# A nanobody against a Lachnospiraceae core-binding domain

The surface covered by this nanobody was mostly helical, with exposed aromatic and aliphatic side chains lying among charged ones. It belonged to a core-binding (CB) domain-containing protein from Lachnospiraceae.

Target sequence: MNEHLSAFVGYLTDKEKSKSTIESYTRYVKKFLKYVDGNEITKELVMQYRELLERKGSAYSTINLILISINCYFLILEFDLKITD

Starting nanobody: QVQLQESGGGLVQPGGSLRLSCAASGFTVSNAIAGWFRQAPGKEREFVAASLQRVGVTNYADSVKGRFTISTDNAKNTVYLQMNSLNSGDTAVYYCAAHILTGIYTIGGTGMDYWGQGTQVTVSS

Here is the predicted structure of the unmutated complex.
């Protein structure tokens, strides 16, 4: 598992999120990171991913949860970086 | 004009408690990563505790877990550090620090952007 993904899961567990929520957010983030394929993550790349999900016929409520999960992942990553010297 | 102003430091006996306050201006603590760091004489500054309110997560240094609690009061735009069961190893200058969230999908560098002046905590033996 990606080291950043492990930290993400750890923070969600400490926050006492349900197991099903953690599993869903983690799955969504994993799929996004696979799509990124190591490329630089930008707002444009996230928008492209959103368009891909729309073309695949994903429900708007599902797309919103996926984007919330991705945003949550980046916020937690930033948190980890800012508390590190 | 971002400012962080710490208060509540002082002299305390081992086993005692103190609550540090950090009054923030120029940004809202709910839109920030806010935390506490400390530096003892002759030592490097070290992380103590931090919170990211937007997603409800906190982190603590292992040395303070279970003894210290970070919290916020959004109405007062203030960050607190409740310190219980203090020992001599907690003697240090405590600094409030913050990073204001931008909402963009870019990963920045390490370290906080804004720092307070520090408040001295001394645990007498």
């Amino acid at each position: 598992m990606n080291e950043h993904l492990s930290a993400f899961v750890g923070y969600l567990t400490d926050k006492e999120k349900s197991k099903s929520t953690i599993e869903s957010y983690t799955r969504y983030v994993k799929k996004f990171l696979k799509y990124v394929d190591g490329n630089e993550i930008t707002k444009e790349l996230v928008m492209q991913y959103r368009e891909l999900l729309e073309r695949k016929g994903s429900a708007y409520s599902t797309i919103n949860l996926i984007l919330i999960s991705i945003n949550c992942y980046f916020l937690i990553l930033e948190f980890d970086l800012k508390i590190t010297d | 004009q971002v400012q962080l102003q710490e208060s509540g430091g002082g002299l305390v006996q081992p086993g005692g408690s103190l609550r540090l306050s950090c009054a923030a201006s120029g940004f809202t603590v709910s839109n920030a990563i806010a935390g506490w760091f400390r530096q003892a004489p002759g030592k490097e500054r070290e992380f103590v505790a931090a919170s990211l309110q937007r997603v409800g997560v906190t982190n603590y240094a292992d040395s303070v877990k279970g003894r210290f609690t970070i919290s916020t009061d959004n109405a007062k735009n203030t960050v607190y550090l409740q310190m219980n069961s203090l020992n001599s190893g907690d003697t240090a200058v405590y600094y409030c620090a913050a990073h204001i969230l931008t909402g963009i999908y870019t990963i920045g560098g390490t370290g906080m952007d804004y720092w307070g002046q520090g408040t001295q905590v001394t645990v007498s033996s």

Numbering ran sequentially along each chain, not by an antibody scheme. Effects were judged by comparing how predicted interfaces scored, so structures and outcomes alike were computed, not measured.

At the outset, the binder's CDR2 loop lay against target Y11, K15, L75 and F79, while CDR3 stretched from target V46 and F74 to K82 and T84. Each mutant was made from, and compared with, the best design so far, called the baseline.

## The CDR3 contacts

The first mutant was I104→Y/I107→L. Binder I104 had no steady partner, whereas I107 rested on target F74, L77 and L81. The pair scored about level with the baseline and was not kept. The new tyrosine reached target N71, and the leucine added target E78 to the existing contacts. Exchanging one aliphatic isomer for another probably left the hydrophobic packing much as it was.

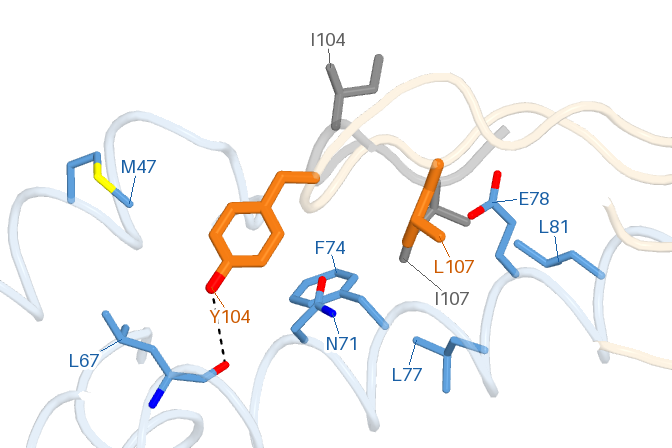
I104→Y/I107→L is shown with old side chains in gray, new ones in orange, and target residues, including N71, F74, L77 and L81, in blue. Throughout, dashed lines are the polar contacts of just the one model drawn; some don't hold up in repeat predictions, and the text doesn't count them.

L101→N replaced a binder leucine that lay against target L75. This substitution was predicted to destabilize the complex. The asparagine only grazed target L75 and E78, and binder N59 lost its packing against target Y11. A polar amide was presumably a poor cover for an exposed leucine.

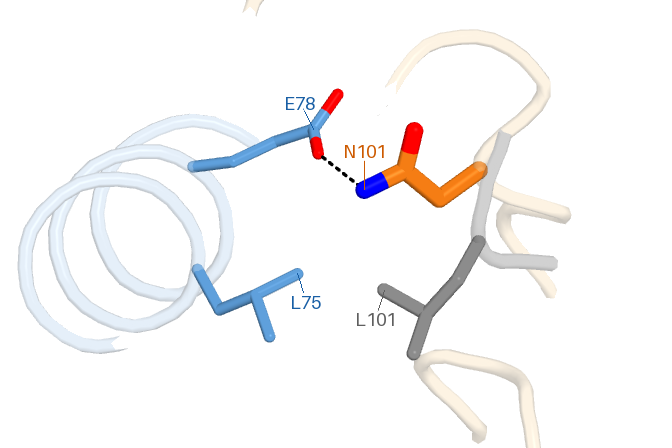
L101→N is shown beside target L75 and E78.

In L101→M/Y105→F/G109→I, the same leucine changed along with Y105, which touched target V46, N71 and F74, and G109, whose backbone hydrogen-bonded to target K82. The mutant scored far below the baseline, and the binder could not be placed reliably. A branched side chain at 109 may have strained the loop, but no substitution could be blamed individually.

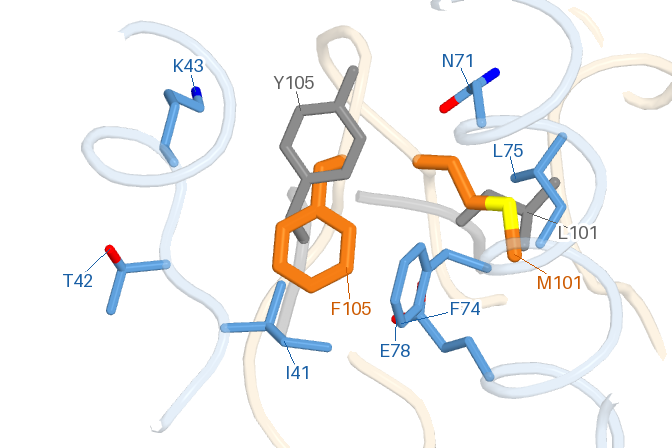
Y105→F and L101→M are shown with target residues including N71, F74 and L75.

Y105→W/G111→Y enlarged that tyrosine and replaced a glycine whose backbone bonded to target K82 and to the main chain of target T84. Strong destabilization was predicted, with no dependable binding geometry. Either larger ring might have been hard to accommodate, particularly where the two backbones had met.

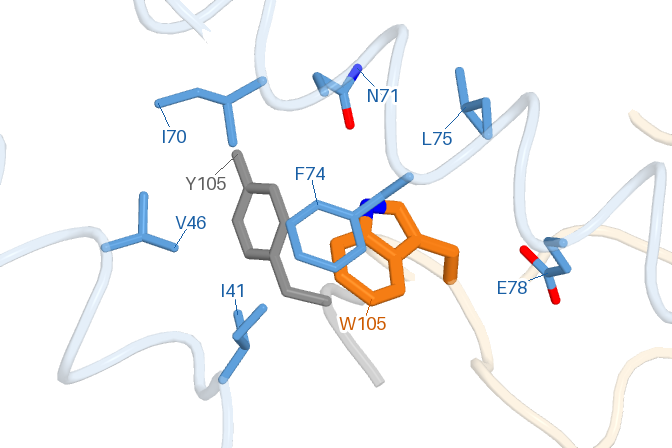
Y105→W is overlaid on the earlier pose, near target V46, N71 and F74.

## Target F79 and the surrounding surface

I33→P/S51→Y/R54→N altered CDR1 and CDR2. Binder I33 had nestled against target E78, F79 and K82, while S51 skirted target F79 and R54 leaned on target L75. This combination fell far below the baseline and gave no trustworthy pose. Proline may have distorted CDR1, or the tyrosine may have crowded CDR2.

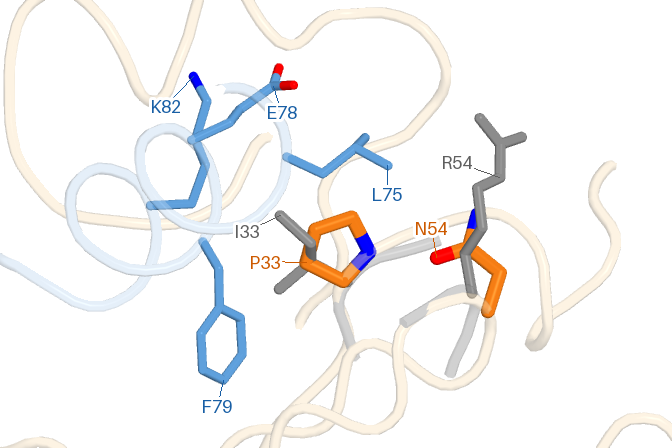
I33→P and R54→N are overlaid on the earlier pose, with target L75, E78, F79 and K82.

I33→M/G111→Q changed two binder residues that both contacted target K82, one by packing and the other through its backbone. The complex was predicted to be much less stable, and its arrangement was uncertain. Losing either isoleucine's compact shape or glycine's backbone freedom could have contributed.

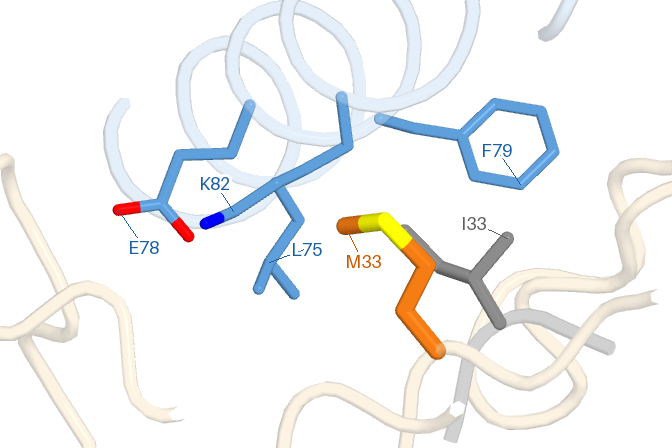
I33→M is shown with target L75, E78, F79 and K82.

V57→A/G111→P/M112→L shortened a valine that touched target Y11, K15 and F79. It also replaced the hydrogen-bonding G111, and M112, which brushed target K82 and I83. The mutant scored far below the baseline. The binder shifted, its alanine kept only target F79, and its proline made neither of the glycine's bonds, perhaps in part because proline lacks an amide hydrogen. CDR2 also lost its hydrogen bonds to target Y11 and K15.

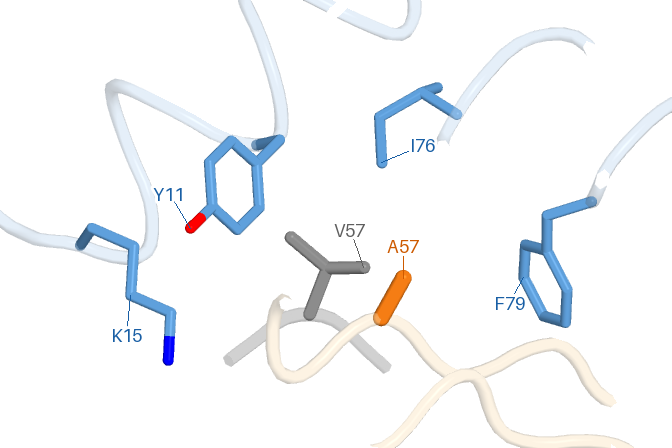
V57→A is shown with target Y11, K15, I76 and F79.

I104→Y was then tested alone, at a position with no consistent target contact. Predicted stability was essentially unchanged, and the baseline stood. The tyrosine again met target N71, and binder Y105 picked up target I70, but these extra contacts apparently added little.

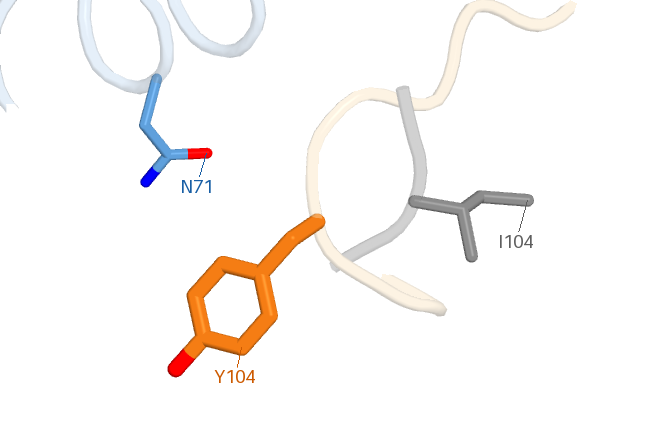
I104→Y is shown beside target N71.

A50→P/L52→K/T110→A replaced three packing residues: A50 lay on target F79, L52 on target L75 and F79, and T110 on target T84. It scored far below the baseline, leaving the binder's position unresolved. Burying a lysine charge against hydrophobic residues was one plausible cost, and placing proline in a β-strand was another.

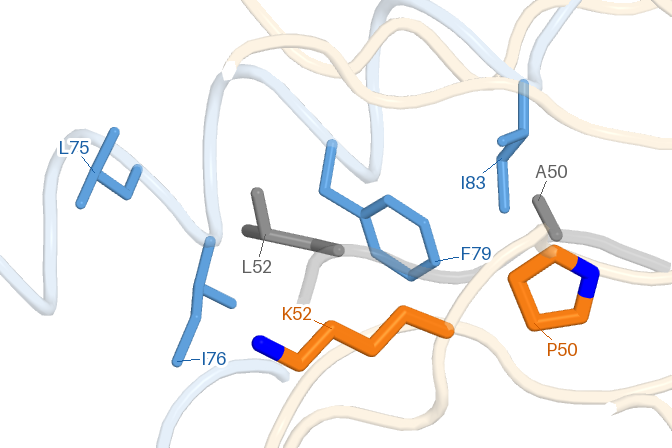
L52→K and A50→P are overlaid on the earlier pose, with target L75, I76, F79 and I83.

## The target stretch from F74 to T84

I107→L on its own changed the side chain covering target F74, L77 and L81. It scored about the same as the baseline and was set aside. The leucine kept those partners and reached target E78, while binder Y105 gained a hydrogen bond to target N71. This patch seemed to accept either aliphatic shape.

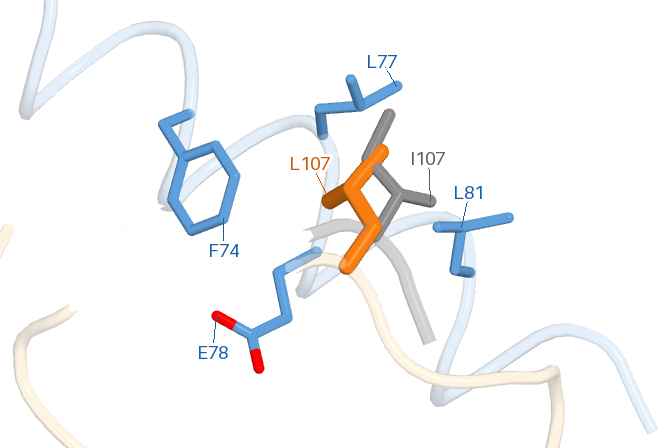
I107→L is shown against target F74, L77, E78 and L81.

G56→I/G109→P/G111→L replaced three glycines, the first close to target K15 and the others bonded through their backbones to target K82. The prediction was a less stable complex. Binder I56 remained peripheral and P109 preserved its bond, but L111 lost the bonds to target K82 and T84, and T110 slipped off target T84. The pattern pointed toward position 111 without isolating it.

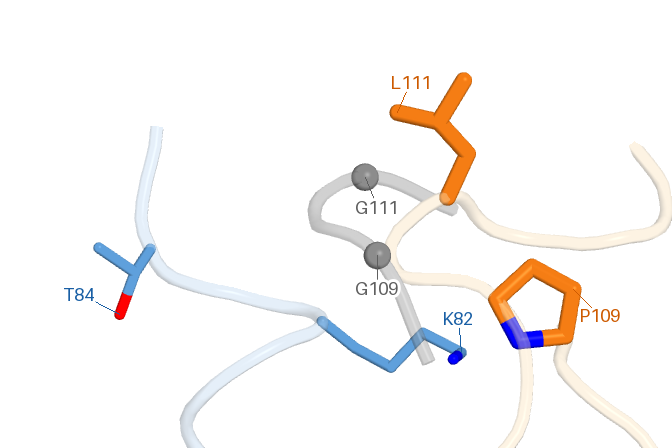
G111→L and G109→P are shown with target K82 and T84.

I33→Y put an aromatic ring where isoleucine had met target E78, F79 and K82. This single substitution dropped the design far below the baseline, and no convincing complex emerged. The site probably needed a compact, branched side chain, which would also fit the earlier results for mutants containing proline or methionine there.

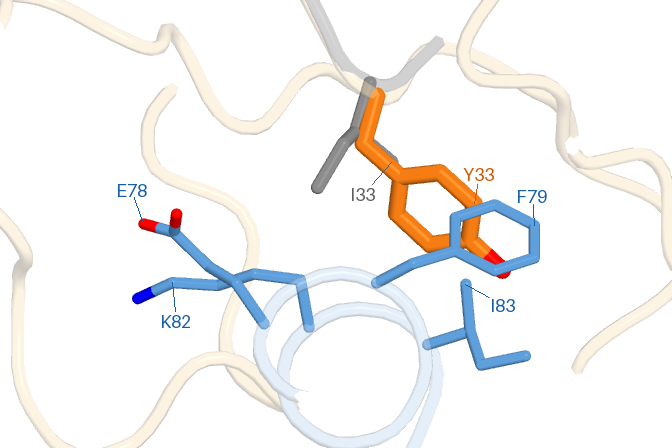
I33→Y is overlaid on the earlier pose, beside target E78, F79, K82 and I83.

G56→K/Y105→S/T110→F added a charge near target K15, removed the ring lying on target V46, N71 and F74, and enlarged the residue on target T84. It was predicted to destabilize the complex severely. No reliable contacts could be read, so lost aromatic packing and repulsion between lysines remained only possibilities.

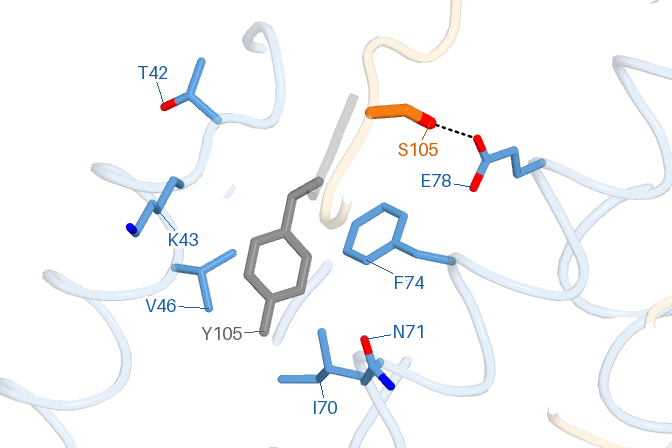
Y105→S is shown with target residues including V46, N71 and F74.

L101→N/Y105→F/G111→D altered the binder's contacts with target L75, F74 and K82, respectively. The result lay far below the baseline, with no well-defined pose. Because L101→N alone had cost less, the other substitutions probably added to the damage, despite the acid introduced near a target lysine.

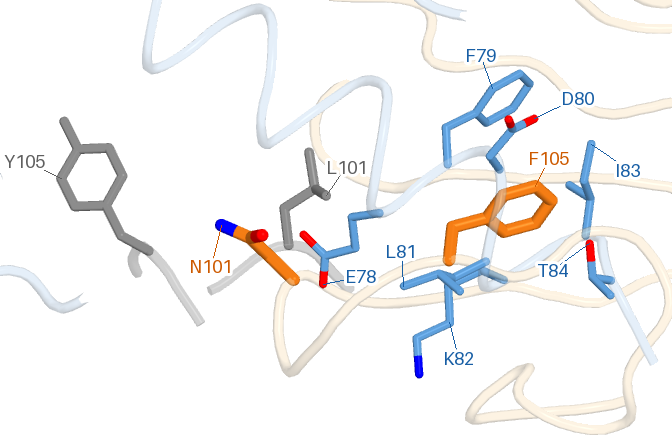
Y105→F and L101→N are overlaid on the earlier pose, with target residues E78 through T84.

## The CDR2 and CDR3 flanks

In N59→R/I104→Y/G108→T, the outgoing asparagine had hydrogen-bonded to target Y11 and packed against target Y11, F79 and I83. Binder I104 had no regular partner, and G108 just reached target L81. This mutant scored above the baseline and replaced it.

The arginine gave up target Y11, kept F79 and I83, and formed a salt bridge with target D80. Binder T108 hydrogen-bonded to target E78 and K82, and binder V55 now engaged target Y11. Since Y104 made only glancing contact and had been neutral alone, the new polar interactions were the likelier source of the gain, although positions 59 and 108 were not tested separately.

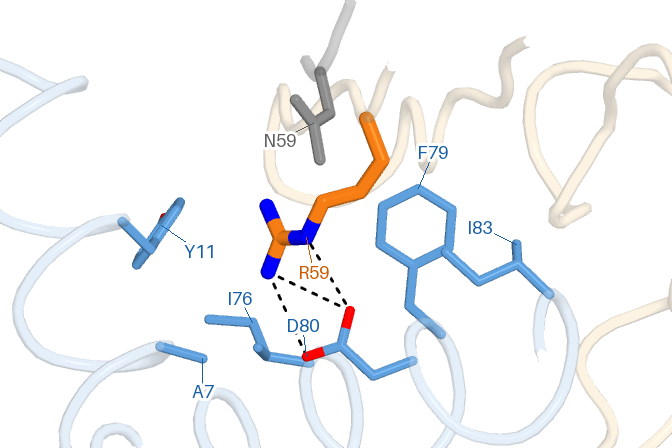
N59→R is shown with target residues including Y11, F79, D80 and I83.

V57→S/I107→L was made on this new baseline, where V57 touched target Y11 and F79, and I107 touched target F74, L77 and E78. The pair was predicted to stabilize the complex and was carried forward. Serine kept the valine's partners and leucine added target L81, while binder T108 lost its bonds to target E78. The contacts did not clearly explain the gain. I107→L had been neutral earlier, but in a different background, so serine could not be credited alone.

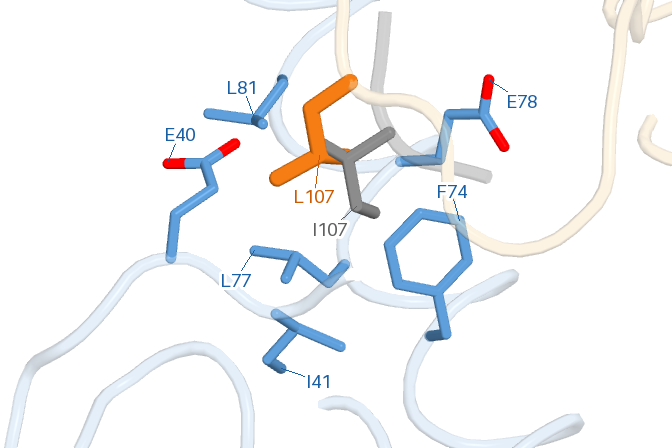
I107→L is shown with target residues including F74, L77, E78 and L81.

Y105→G removed a side chain that by now contacted target I41, T42, K43, V46, N71 and F74. It scored below the baseline and was discarded. Glycine scarcely reached target I41 and T42. Neighboring binder Y104 took up contacts with target V46 and N71, which may have cushioned the loss of the ring without making up for it.

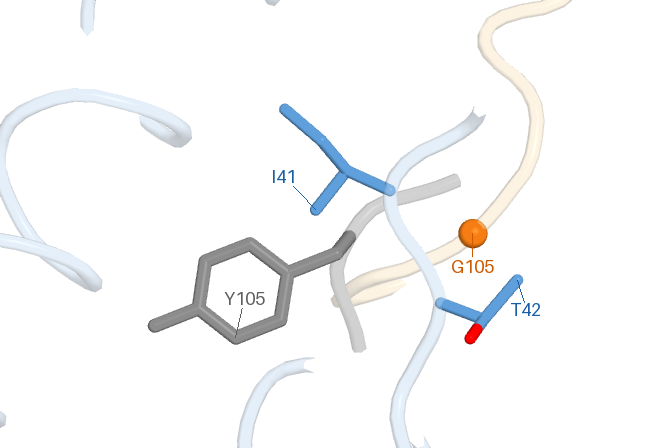
Y105→G is shown near target I41 and T42, with the old binder overlaid on the new pose.

S51→L enlarged a binder residue at the fringe of target F79. No appreciable change in stability was predicted, so serine stayed. The leucine likewise made little contact, suggesting that this side chain contributed little to the interface.

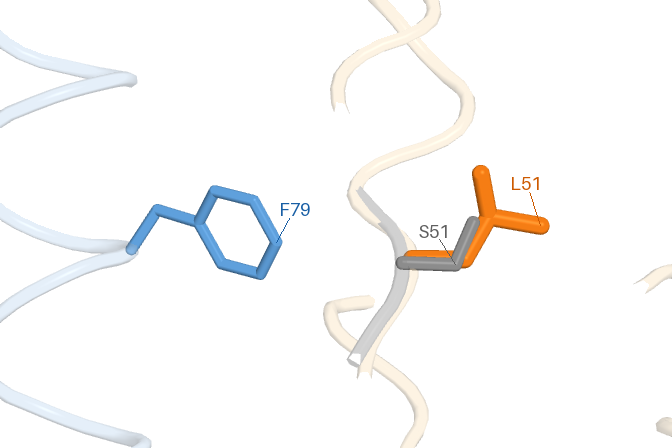
S51→L is shown beside target F79.

V55→I added one carbon to a residue that lay against target Y11 and L75 and bonded to that tyrosine through its backbone. The mutant scored above the baseline and was adopted. Isoleucine preserved these interactions and also reached target I76, probably filling the hydrophobic surface more fully, although binder L101 no longer packed against target L75.

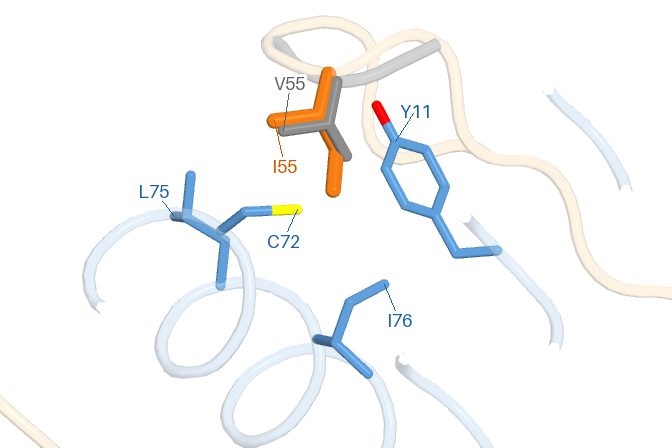
V55→I is shown with target Y11, C72, L75 and I76.

## The interface as a whole

The best design carried V55→I/V57→S/N59→R/I104→Y/I107→L/G108→T. It scored far above the starting nanobody, and its interface was predicted with confidence.

Final nanobody: QVQLQESGGGLVQPGGSLRLSCAASGFTVSNAIAGWFRQAPGKEREFVAASLQRIGSTRYADSVKGRFTISTDNAKNTVYLQMNSLNSGDTAVYYCAAHILTGYYTLTGTGMDYWGQGTQVTVSS

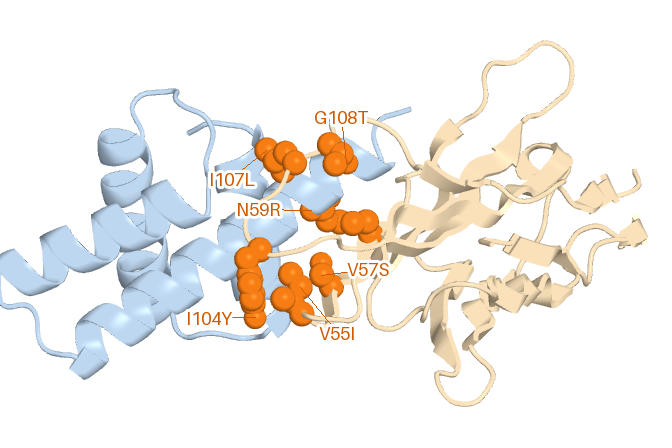
The final complex is shown with the target in pale blue, the binder in pale orange, and side chains that differ from the start as orange spheres.

The predictions favored a binder that covered the target's exposed hydrophobic residues with closely fitting side chains. Binder I33, A50 and L52 surrounded target F79, and isoleucine at 55 spanned target Y11, L75 and I76. Leucine or isoleucine at 107 suited target F74 and L77, while tyrosine at 105 covered the surface around target V46 and N71. Single substitutions supported the choices at 33, 55 and 105 most directly.

Around this packing, the favored design placed arginine at 59 opposite target D80, serine at 57 beside target Y11, and threonine at 108 beside target K82, each tested only in combination. It retained binder H99 against target E78, the salt bridge from binder D113 to target K82, and glycine at 111 for backbone pairing with the target.

The predictions disfavored tyrosine at 33, asparagine at 101 and removal of the ring at 105. Less directly, they argued against proline or added charge in the hydrophobic cluster over target F79, and against replacing binder G111: every mutant that did so scored below its baseline, though always alongside other substitutions.